The target is a cyclophilin-like domain-containing protein from an unclassified Variovorax.

Target sequence: MKIHLKLNGKVFAATLARNRTARELAAMLPLTITLHDLFRREKFGPLPRPISGKGTRTRAYEVGDLVCWGPGPDLSIFYRHDGQTISGGIHVIGKLDGGAEAFAAPGPLNLTLEWPTSDIARTAVATRSPRPVPSALPSSRESMPPV

Starting nanobody, numbered sequentially like the target: QVQLQESGGGLVQAGGSLRLSCAASGNVSSINIMGWYRQAPGKERELVASINSDGDTEYADSVKGRFTISRDNAKNTVYLQMNSLKPEDTAVYYCAALPNPYNTRSLVRRPGDVYWGQGTQVTVSS

Here is the predicted structure of the unmutated complex.
Amino acid sequence: MKIHLKLNGKVFAATLARNRTARELAAMLPLTITLHDLFRREKFGPLPRPISGKGTRTRAYEVGDLVCWGPGPDLSIFYRHDGQTISGGIHVIGKLDGGAEAFAAPGPLNLTLEWPTSDIARTAVATRSPRPVPSALPSSRESMPPV
Amino acid sequence: QVQLQESGGGLVQAGGSLRLSCAASGNVSSINIMGWYRQAPGKERELVASINSDGDTEYADSVKGRFTISRDNAKNTVYLQMNSLKPEDTAVYYCAALPNPYNTRSLVRRPGDVYWGQGTQVTVSS
């Protein structure tokens, strides 16, 4: 089952895993999130609502993995392996078919996850808009306390 | 409410060491993740190291092998041991804490959802 990731007008294909966590993410599409860099290994951003947490959890990752963070409602895309394991664990939900290096670009990235556009118009009725969750906010530059 | 008090910053020669401390007070039972961010002039604030209540740590590539974060849960204090300091480490270092039940990989979500210290200057001269 394929989805599209759109980043700065470029489209990347990803293959979703056949597990509950991947199905929960798929039910949120289309989804637009702002991704932020973590440790120069991944881009992450908040999901509009939590994943149930009932899928397989691991601490290891591979370049190109799409994951949901176990303790909280973050989507992550790994573009470099830094030799560490992931605190709190992850649920692997899919993998980029290629192009992970594009996610190394500096600064926040605006990502859209969606179903492929071919022959889609009729099946889009089954996709509901994600609901906002309280934790879905940008986390880097604006959070500085006033000095 | 939680207050964070930082100490240990200063001026040091390249190759030297500093140890930062951050003591939390107030409603400390709500804190789960603590860590250190830094901001150099003209750069965005970046996460340097984090530690959760289970003692799991993560580090930025630029500091791995040189910096060590540790936590004393009984004192609600986090430490950053900084060894082999370089001029590139010059920045204001901020302690940060996330209260439960906020689960996030980043310590910085929103201004009101993260407790910040006042910042302590670290200057590494060549």

All structures and binding effects described here come from computer predictions, not from measurements.

## Variant 1: position 34

With threonine in place of the binder's Met34, the predicted change in binding is an increase. Neither side chain at this CDR1 position makes a steady contact with the target, so direct contacts do not explain the gain. The binder does shift on the target, which suggests that the smaller residue acts indirectly, perhaps through how the neighbouring loops sit. Thr34 becomes part of the working design.

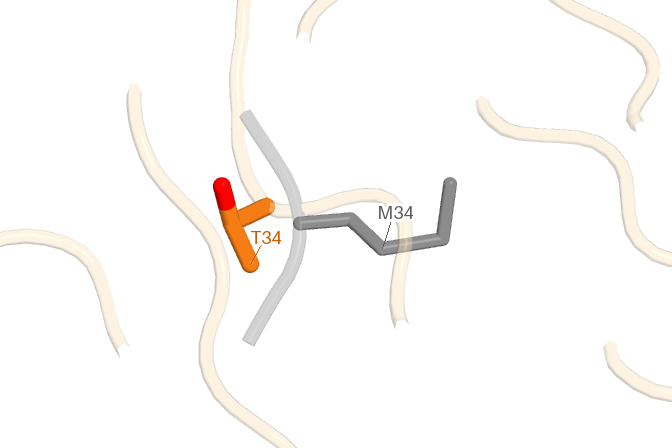
Threonine in place of Met34, with the old side chain gray and the new one orange; target residues, blue in the close-ups, are too distant to be drawn here. The close-ups each come from a single predicted structure, whose polar contacts are dashed; the text counts only contacts that most of the models share.

## Variant 2: position 105

When introduced into the binder's CDR3, valine in place of Arg105 is predicted to impair binding severely. Arginine packs against the target's Leu38, Phe44 and Trp69, forms a salt bridge with its Glu42 and hydrogen-bonds to its Ser76, despite the like charge of the target's Arg41 nearby. The valine variant has no reliable modelled position on the target. A short, nonpolar side chain probably cannot replace either arginine's reach or its charged tip, and the mutation is dropped.

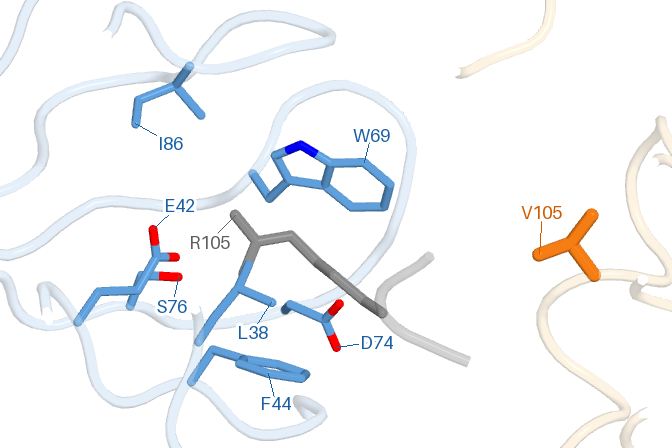
Valine in place of Arg105, overlaid on the working design's pose, with target residues including Leu38, Glu42, Phe44 and Trp69.

## Variant 3: position 105

Next comes tyrosine in place of the binder's Arg105, and predicted binding worsens sharply. Again the model cannot place the binder with confidence. Tyrosine offers a ring for packing and a hydroxyl for hydrogen bonding, but it is rigid and cannot form the salt bridge with the target's Glu42. Bulk and polarity alone seem insufficient, so Arg105 stays.

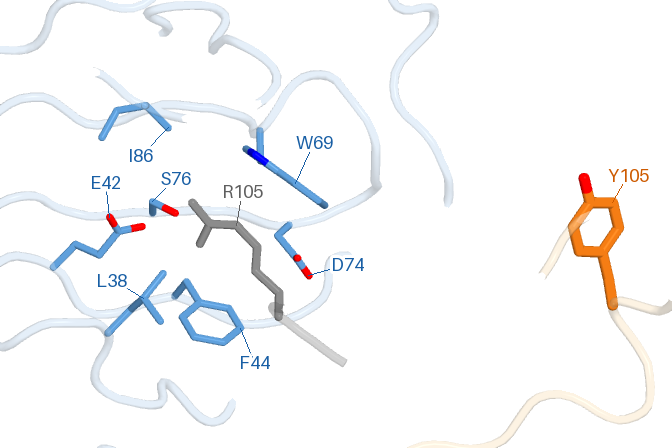
Tyrosine in place of Arg105, overlaid on the working design's pose, with target residues including Glu42, Phe44, Trp69 and Ser76.

## Variant 4: position 105

Isoleucine in place of the binder's Arg105 seems, in the prediction, to hurt binding badly. No dependable complex emerges, and the mutation is discarded. Isoleucine might suit the target's hydrophobic Leu38, Phe44 and Trp69, but offers nothing to its Glu42 or Ser76. Taken together, the three replacements suggest that this site needs a long, flexible side chain ending in a positive charge.

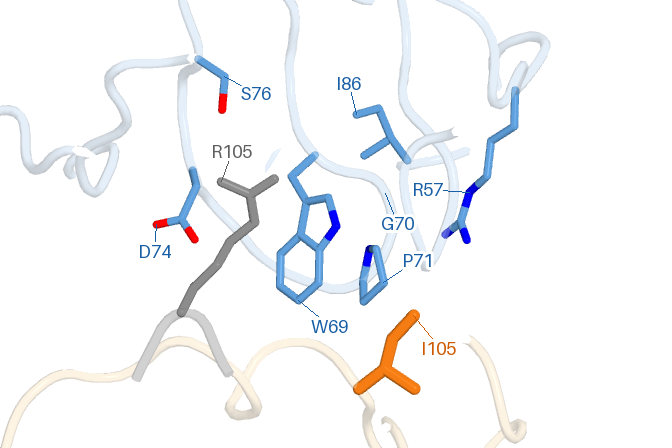
Isoleucine in place of Arg105, overlaid on the working design's pose, with target residues including Trp69, Asp74 and Ser76.

## Variant 5: position 58

If the binder carries asparagine in place of Glu58, the target is expected to find it a far looser partner. This CDR2 glutamate forms a salt bridge with the target's Arg41, packs against its Phe39 and Ser87, and hydrogen-bonds to the Ser87 backbone. With asparagine, the binding arrangement becomes uncertain. Being shorter and neutral, it probably cannot maintain that network. The working design keeps Glu58.

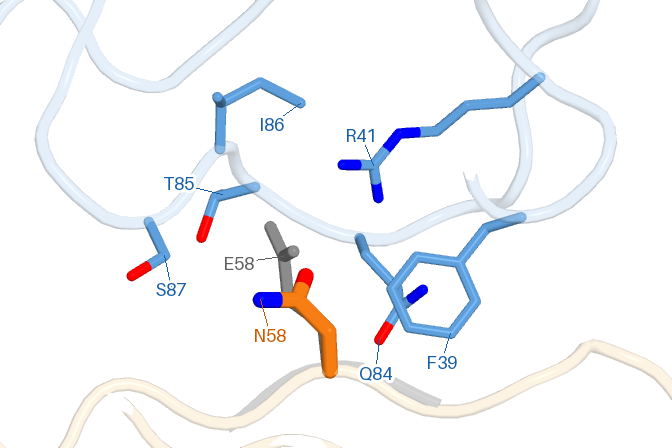
Asparagine in place of Glu58, overlaid on the working design's pose, with target residues including Phe39, Arg41 and Ser87.

## Variant 6: position 109

As for proline in place of Arg109, the binder ends up with much weaker predicted binding. The CDR3 arginine rests against the target's Pro46 and forms a salt bridge with its Asp74, whereas the variant yields no trustworthy pose. Proline also restricts the backbone and removes its amide hydrogen, so a distorted loop could be responsible as easily as the missing contacts. It is not kept.

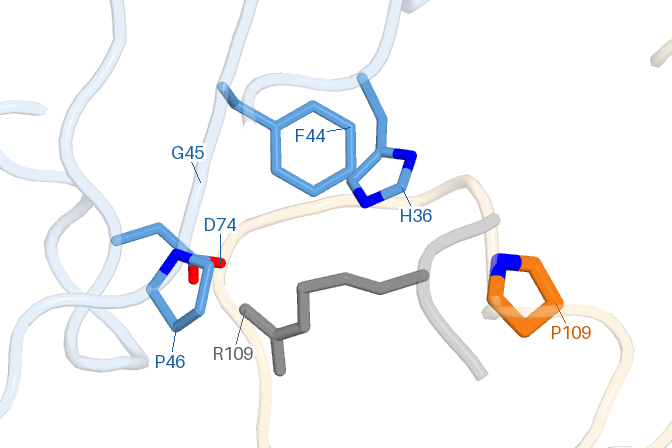
Proline in place of Arg109, overlaid on the working design's pose, with target residues including Phe44, Pro46 and Asp74.

## Variant 7: position 109

With isoleucine in place of the binder's Arg109, the computed change in binding is a large decrease. Isoleucine still touches the target's Pro46 and adds packing on its Phe44, but loses the salt bridge to Asp74. The binder shifts, and its Arg105 loses contact with Phe44. One reading is that a branched hydrophobic group here disturbs how the rest of CDR3 sits. Arg109 remains in the working design.

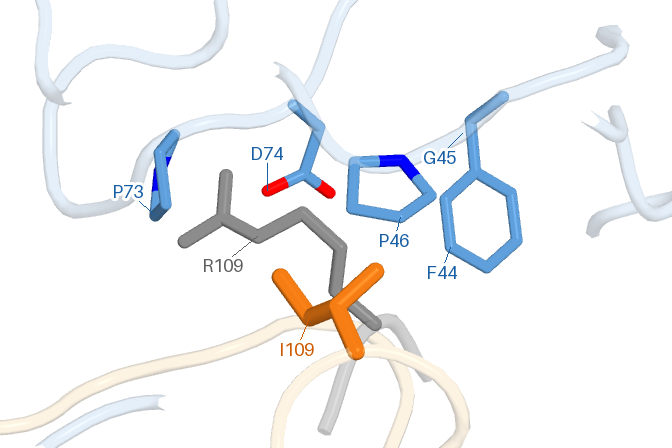
Isoleucine in place of Arg109, with the earlier binder overlaid on the new pose and target residues including Phe44, Pro46 and Asp74.

## Variant 8: position 52

Introduced into the binder's CDR2, aspartate in place of Asn52 is predicted to impair binding greatly. Asparagine hydrogen-bonds to the target's Ser87, while the aspartate variant cannot be placed reliably. The two residues have nearly the same shape, but aspartate trades a hydrogen-bond donor for a negative charge. Either difference could be costly at this site, and Asn52 is retained.

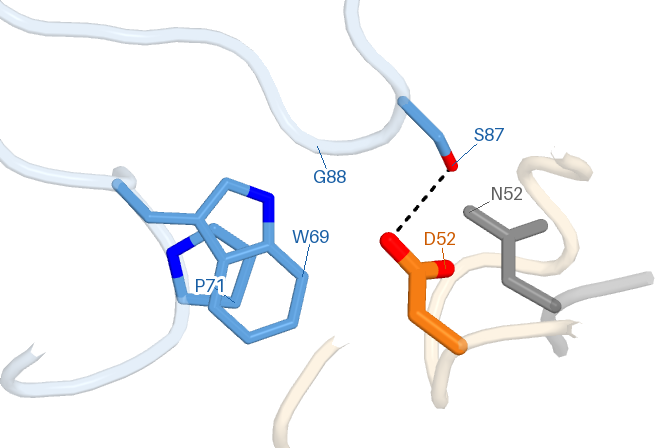
Aspartate in place of Asn52, with the target's Trp69, Pro71, Ser87 and Gly88.

## Variant 9: position 56

Here the mutation is lysine in place of the binder's Asp56, and modelled binding worsens drastically. The CDR2 aspartate forms a salt bridge with the target's Arg59 and packs against its Ser87. With lysine, the model finds no convincing complex. Reversing the charge probably turns attraction to Arg59 into repulsion, and the mutation is set aside.

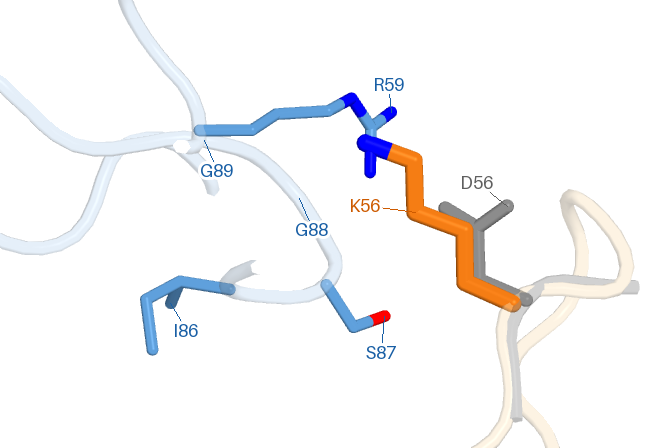
Lysine in place of Asp56, overlaid on the working design's pose, with target residues including Arg59 and Ser87.

## Variant 10: position 56

Asparagine in place of the binder's Asp56 appears to do great harm to predicted binding. This variant also lacks a well-defined pose. Asparagine preserves aspartate's size and can still form hydrogen bonds, but cannot make the salt bridge with the target's Arg59. That points to a need for the negative charge itself, beyond merely avoiding repulsion. Asp56 stays.

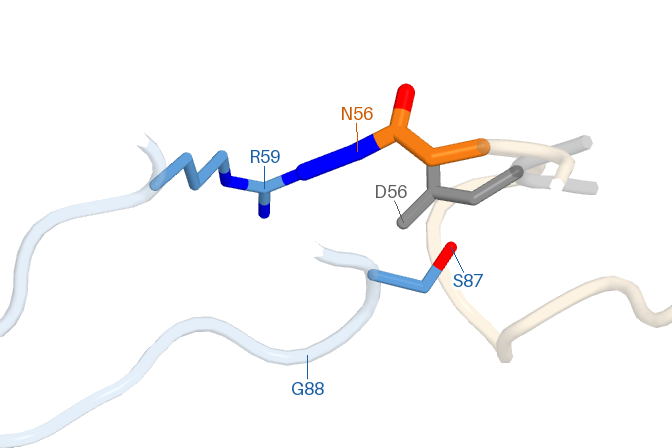
Asparagine in place of Asp56, with the target's Arg59, Ser87 and Gly88.

## Variant 11: position 57

If alanine is put in place of the binder's Thr57, the target is predicted to find it a tighter partner. Both residues only graze the target's Gln84, so the contacts leave the gain unexplained. Position 57 lies in CDR2 between the binder's Asp56 and Glu58, and a smaller side chain might help those two settle into their salt bridges. Ala57 joins Thr34 in the working design.

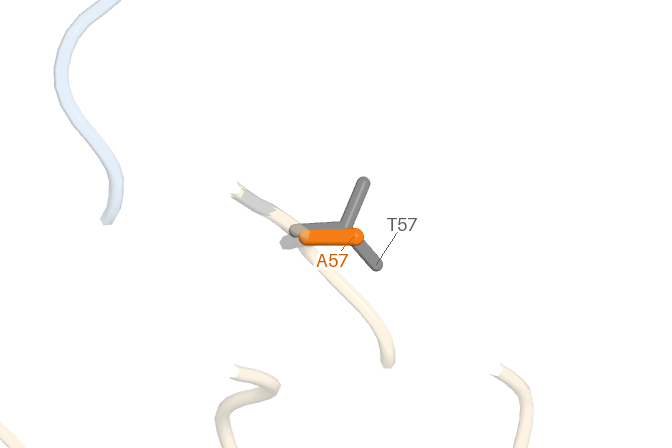
Alanine in place of Thr57, with the earlier binder overlaid on the new pose and no target residue near enough to be drawn.

## Variant 12: position 109

As for serine in place of Arg109, the binder ends up binding better in the model. In the current working design, arginine packs against the target's His36, Phe44 and Pro46 and pairs with its Asp74. Serine keeps only the contact with His36.

The salt bridge therefore looks dispensable, and its loss alone is unlikely to explain the proline and isoleucine results. A small, polar residue may simply let CDR3 fit more comfortably. Ser109 is carried forward.

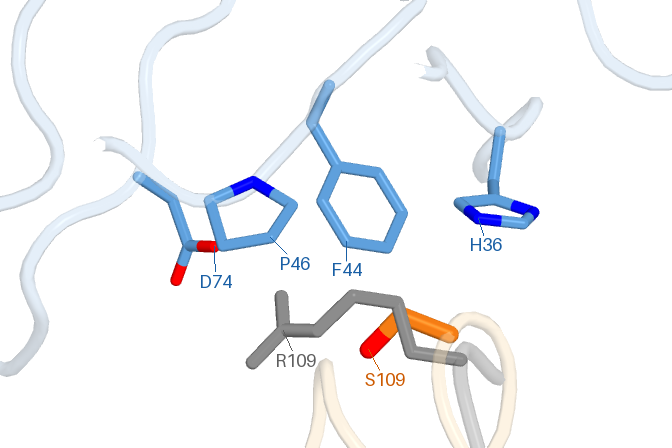
Serine in place of Arg109, with the target's His36, Phe44, Pro46 and Asp74.

## Variant 13: position 104

With valine in place of the binder's Thr104, the expected change in binding is an increase. In the working design this CDR3 threonine has no steady target contact, whereas valine packs against the target's Trp69. Exchanging a hydroxyl for a methyl group preserves the shape and plausibly suits the aromatic surface better. Next door, the binder's Arg105 regains its hydrogen bond to the target's Ser76 and gives up packing on Asp74, which may also contribute. Val104 enters the working design.

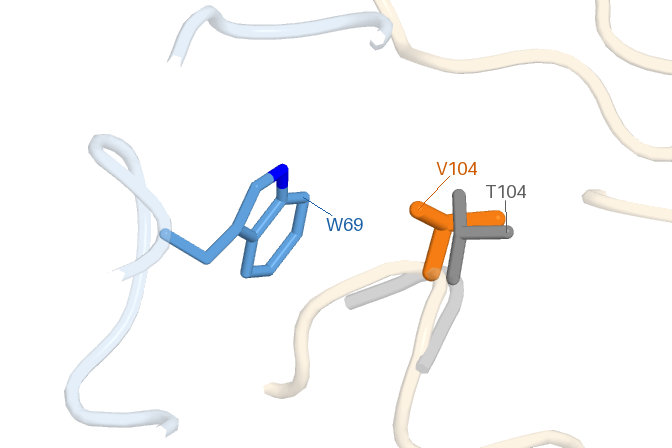
Valine in place of Thr104, with the target's Trp69.

## Variant 14: position 109

When introduced into the working design, isoleucine in place of Ser109 is predicted to impair binding severely. Serine now touches the target's His36 and Phe44. Isoleucine packs on Phe44 and Pro46 instead, and the binder's Val104 loses contact with the target's Trp69. No salt bridge is at stake this time, which strengthens the inference that isoleucine itself fits the loop poorly. Ser109 is kept.

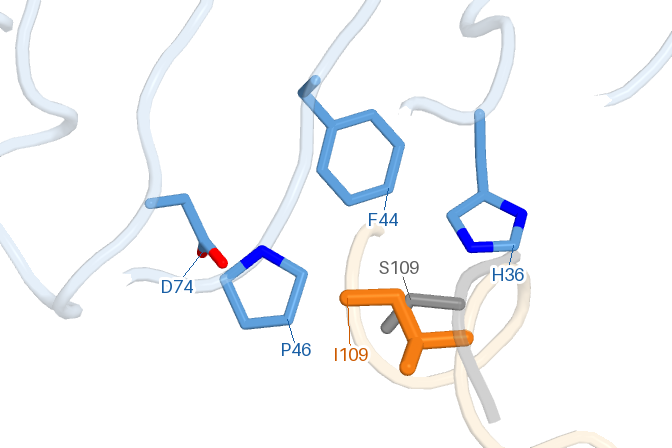
Isoleucine in place of Ser109, with the target's His36, Phe44, Pro46 and Asp74.

## Variant 15: position 58

This variant has lysine in place of the binder's Glu58, and computed binding worsens greatly. Lysine still packs against the target's Phe39 and touches its Gln84, but the salt bridge to Arg41 and the contacts with Ser87 disappear. The binder's Val104 also loses its packing on the target's Trp69. Together with the asparagine result, this suggests that the site needs an acidic group facing Arg41. Glu58 remains.

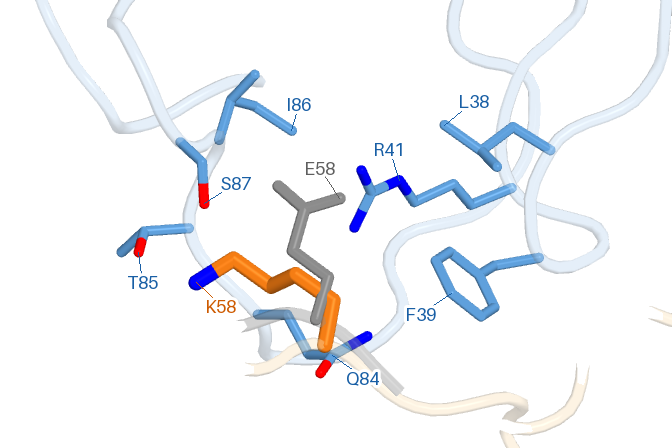
Lysine in place of Glu58, with target residues including Phe39, Arg41, Gln84 and Ser87.

## Variant 16: position 108

Methionine in place of the binder's Val108 seems to matter little for predicted binding. The longer CDR3 side chain keeps valine's packing on the target's Phe44 and also reaches His36, while the binder's Ser109 trades contact with Phe44 for Pro46. However, the binder's Val104 loses the target's Trp69, and Arg105 loses its hydrogen bond to Ser76. Gains and losses apparently cancel, and the working design keeps Val108.

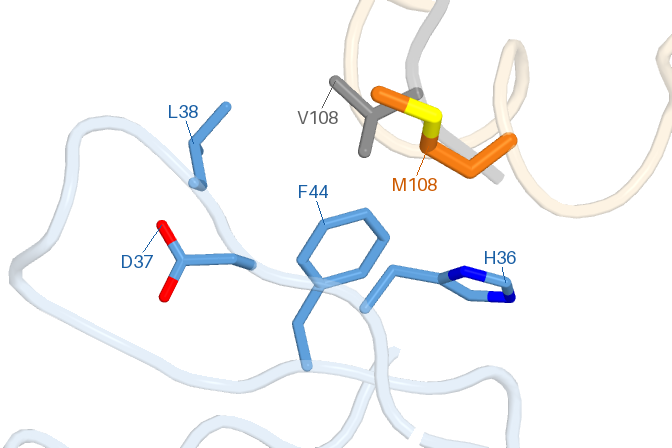
Methionine in place of Val108, with the target's His36, Asp37, Leu38 and Phe44.

## Variant 17: position 56

If asparagine is tried in place of Asp56 again, now in the updated working design, the target is expected to find the binder a looser partner. This time the complex can be modelled, and asparagine only brushes the target's Arg59 and Ser87, where aspartate had a salt bridge and steady packing. The predicted penalty is milder than before, perhaps because the intervening mutations support the pose. Asp56 is retained.

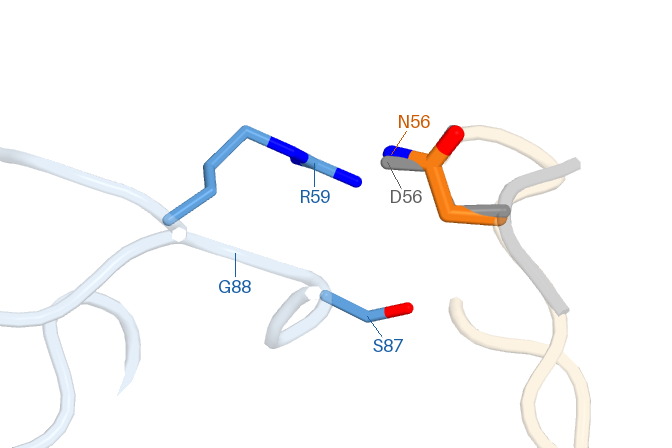
Asparagine in place of Asp56 in the updated design, with the target's Arg59, Ser87 and Gly88.

## Variant 18: position 56

As for tyrosine in place of Asp56, the binder ends up with far weaker predicted binding. Tyrosine packs against the target's Arg59 and Ser87 and adds a hydrogen bond to its Thr85, but makes no salt bridge. The new contacts apparently cannot compensate for the missing negative charge, a loss shared by every replacement tried here. The mutation is not kept.

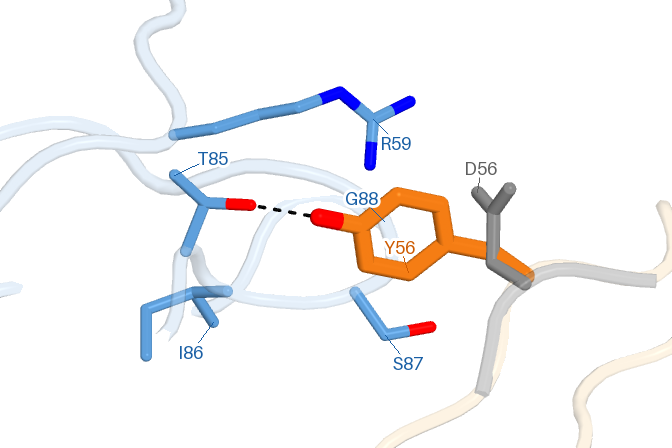
Tyrosine in place of Asp56, with target residues including Arg59, Thr85 and Ser87.

## What the predictions favor

The best design is variant 13, which carries Thr34, Ala57, Val104 and Ser109. Its modelled interface is confident, and it is predicted to bind far better than the starting nanobody.

Final sequence: QVQLQESGGGLVQAGGSLRLSCAASGNVSSINITGWYRQAPGKERELVASINSDGDAEYADSVKGRFTISRDNAKNTVYLQMNSLKPEDTAVYYCAALPNPYNVRSLVSRPGDVYWGQGTQVTVSS

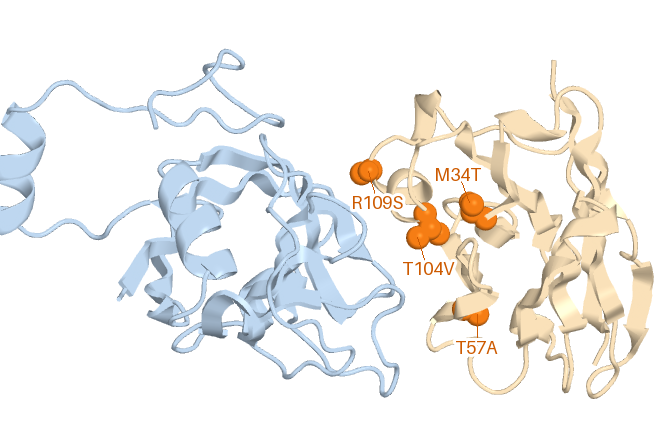
The final complex, with the target pale blue, the binder pale orange and the side chains that differ from the start as orange spheres.

In CDR2, the predictions favor acidic Asp56 and Glu58 opposite the target's Arg59 and Arg41, with neutral Asn52 hydrogen-bonding to its Ser87. Several untested binder residues support this region: Leu47 and Ala60 pack on the target's Phe39, Tyr59 and Lys64 contact its Gln84, and Asp61 pairs with its Arg80.

In CDR3, they favor Arg105, whose long side chain lies against the target's Leu38, Phe44 and Trp69 while its tip engages Glu42 and Ser76. Hydrophobic neighbours suit the same aromatic patch, with valine at 104 against Trp69 and valine or methionine at 108 against Phe44. Small, polar serine does best at 109. The smaller residues at binder positions 34 and 57 also help predicted binding, for reasons the contacts do not reveal.

The changes to avoid, according to these predictions, are removing or reversing the binder's negative charges at 56 and 58, adding one at 52, replacing Arg105 with an uncharged residue, and placing proline or isoleucine at 109.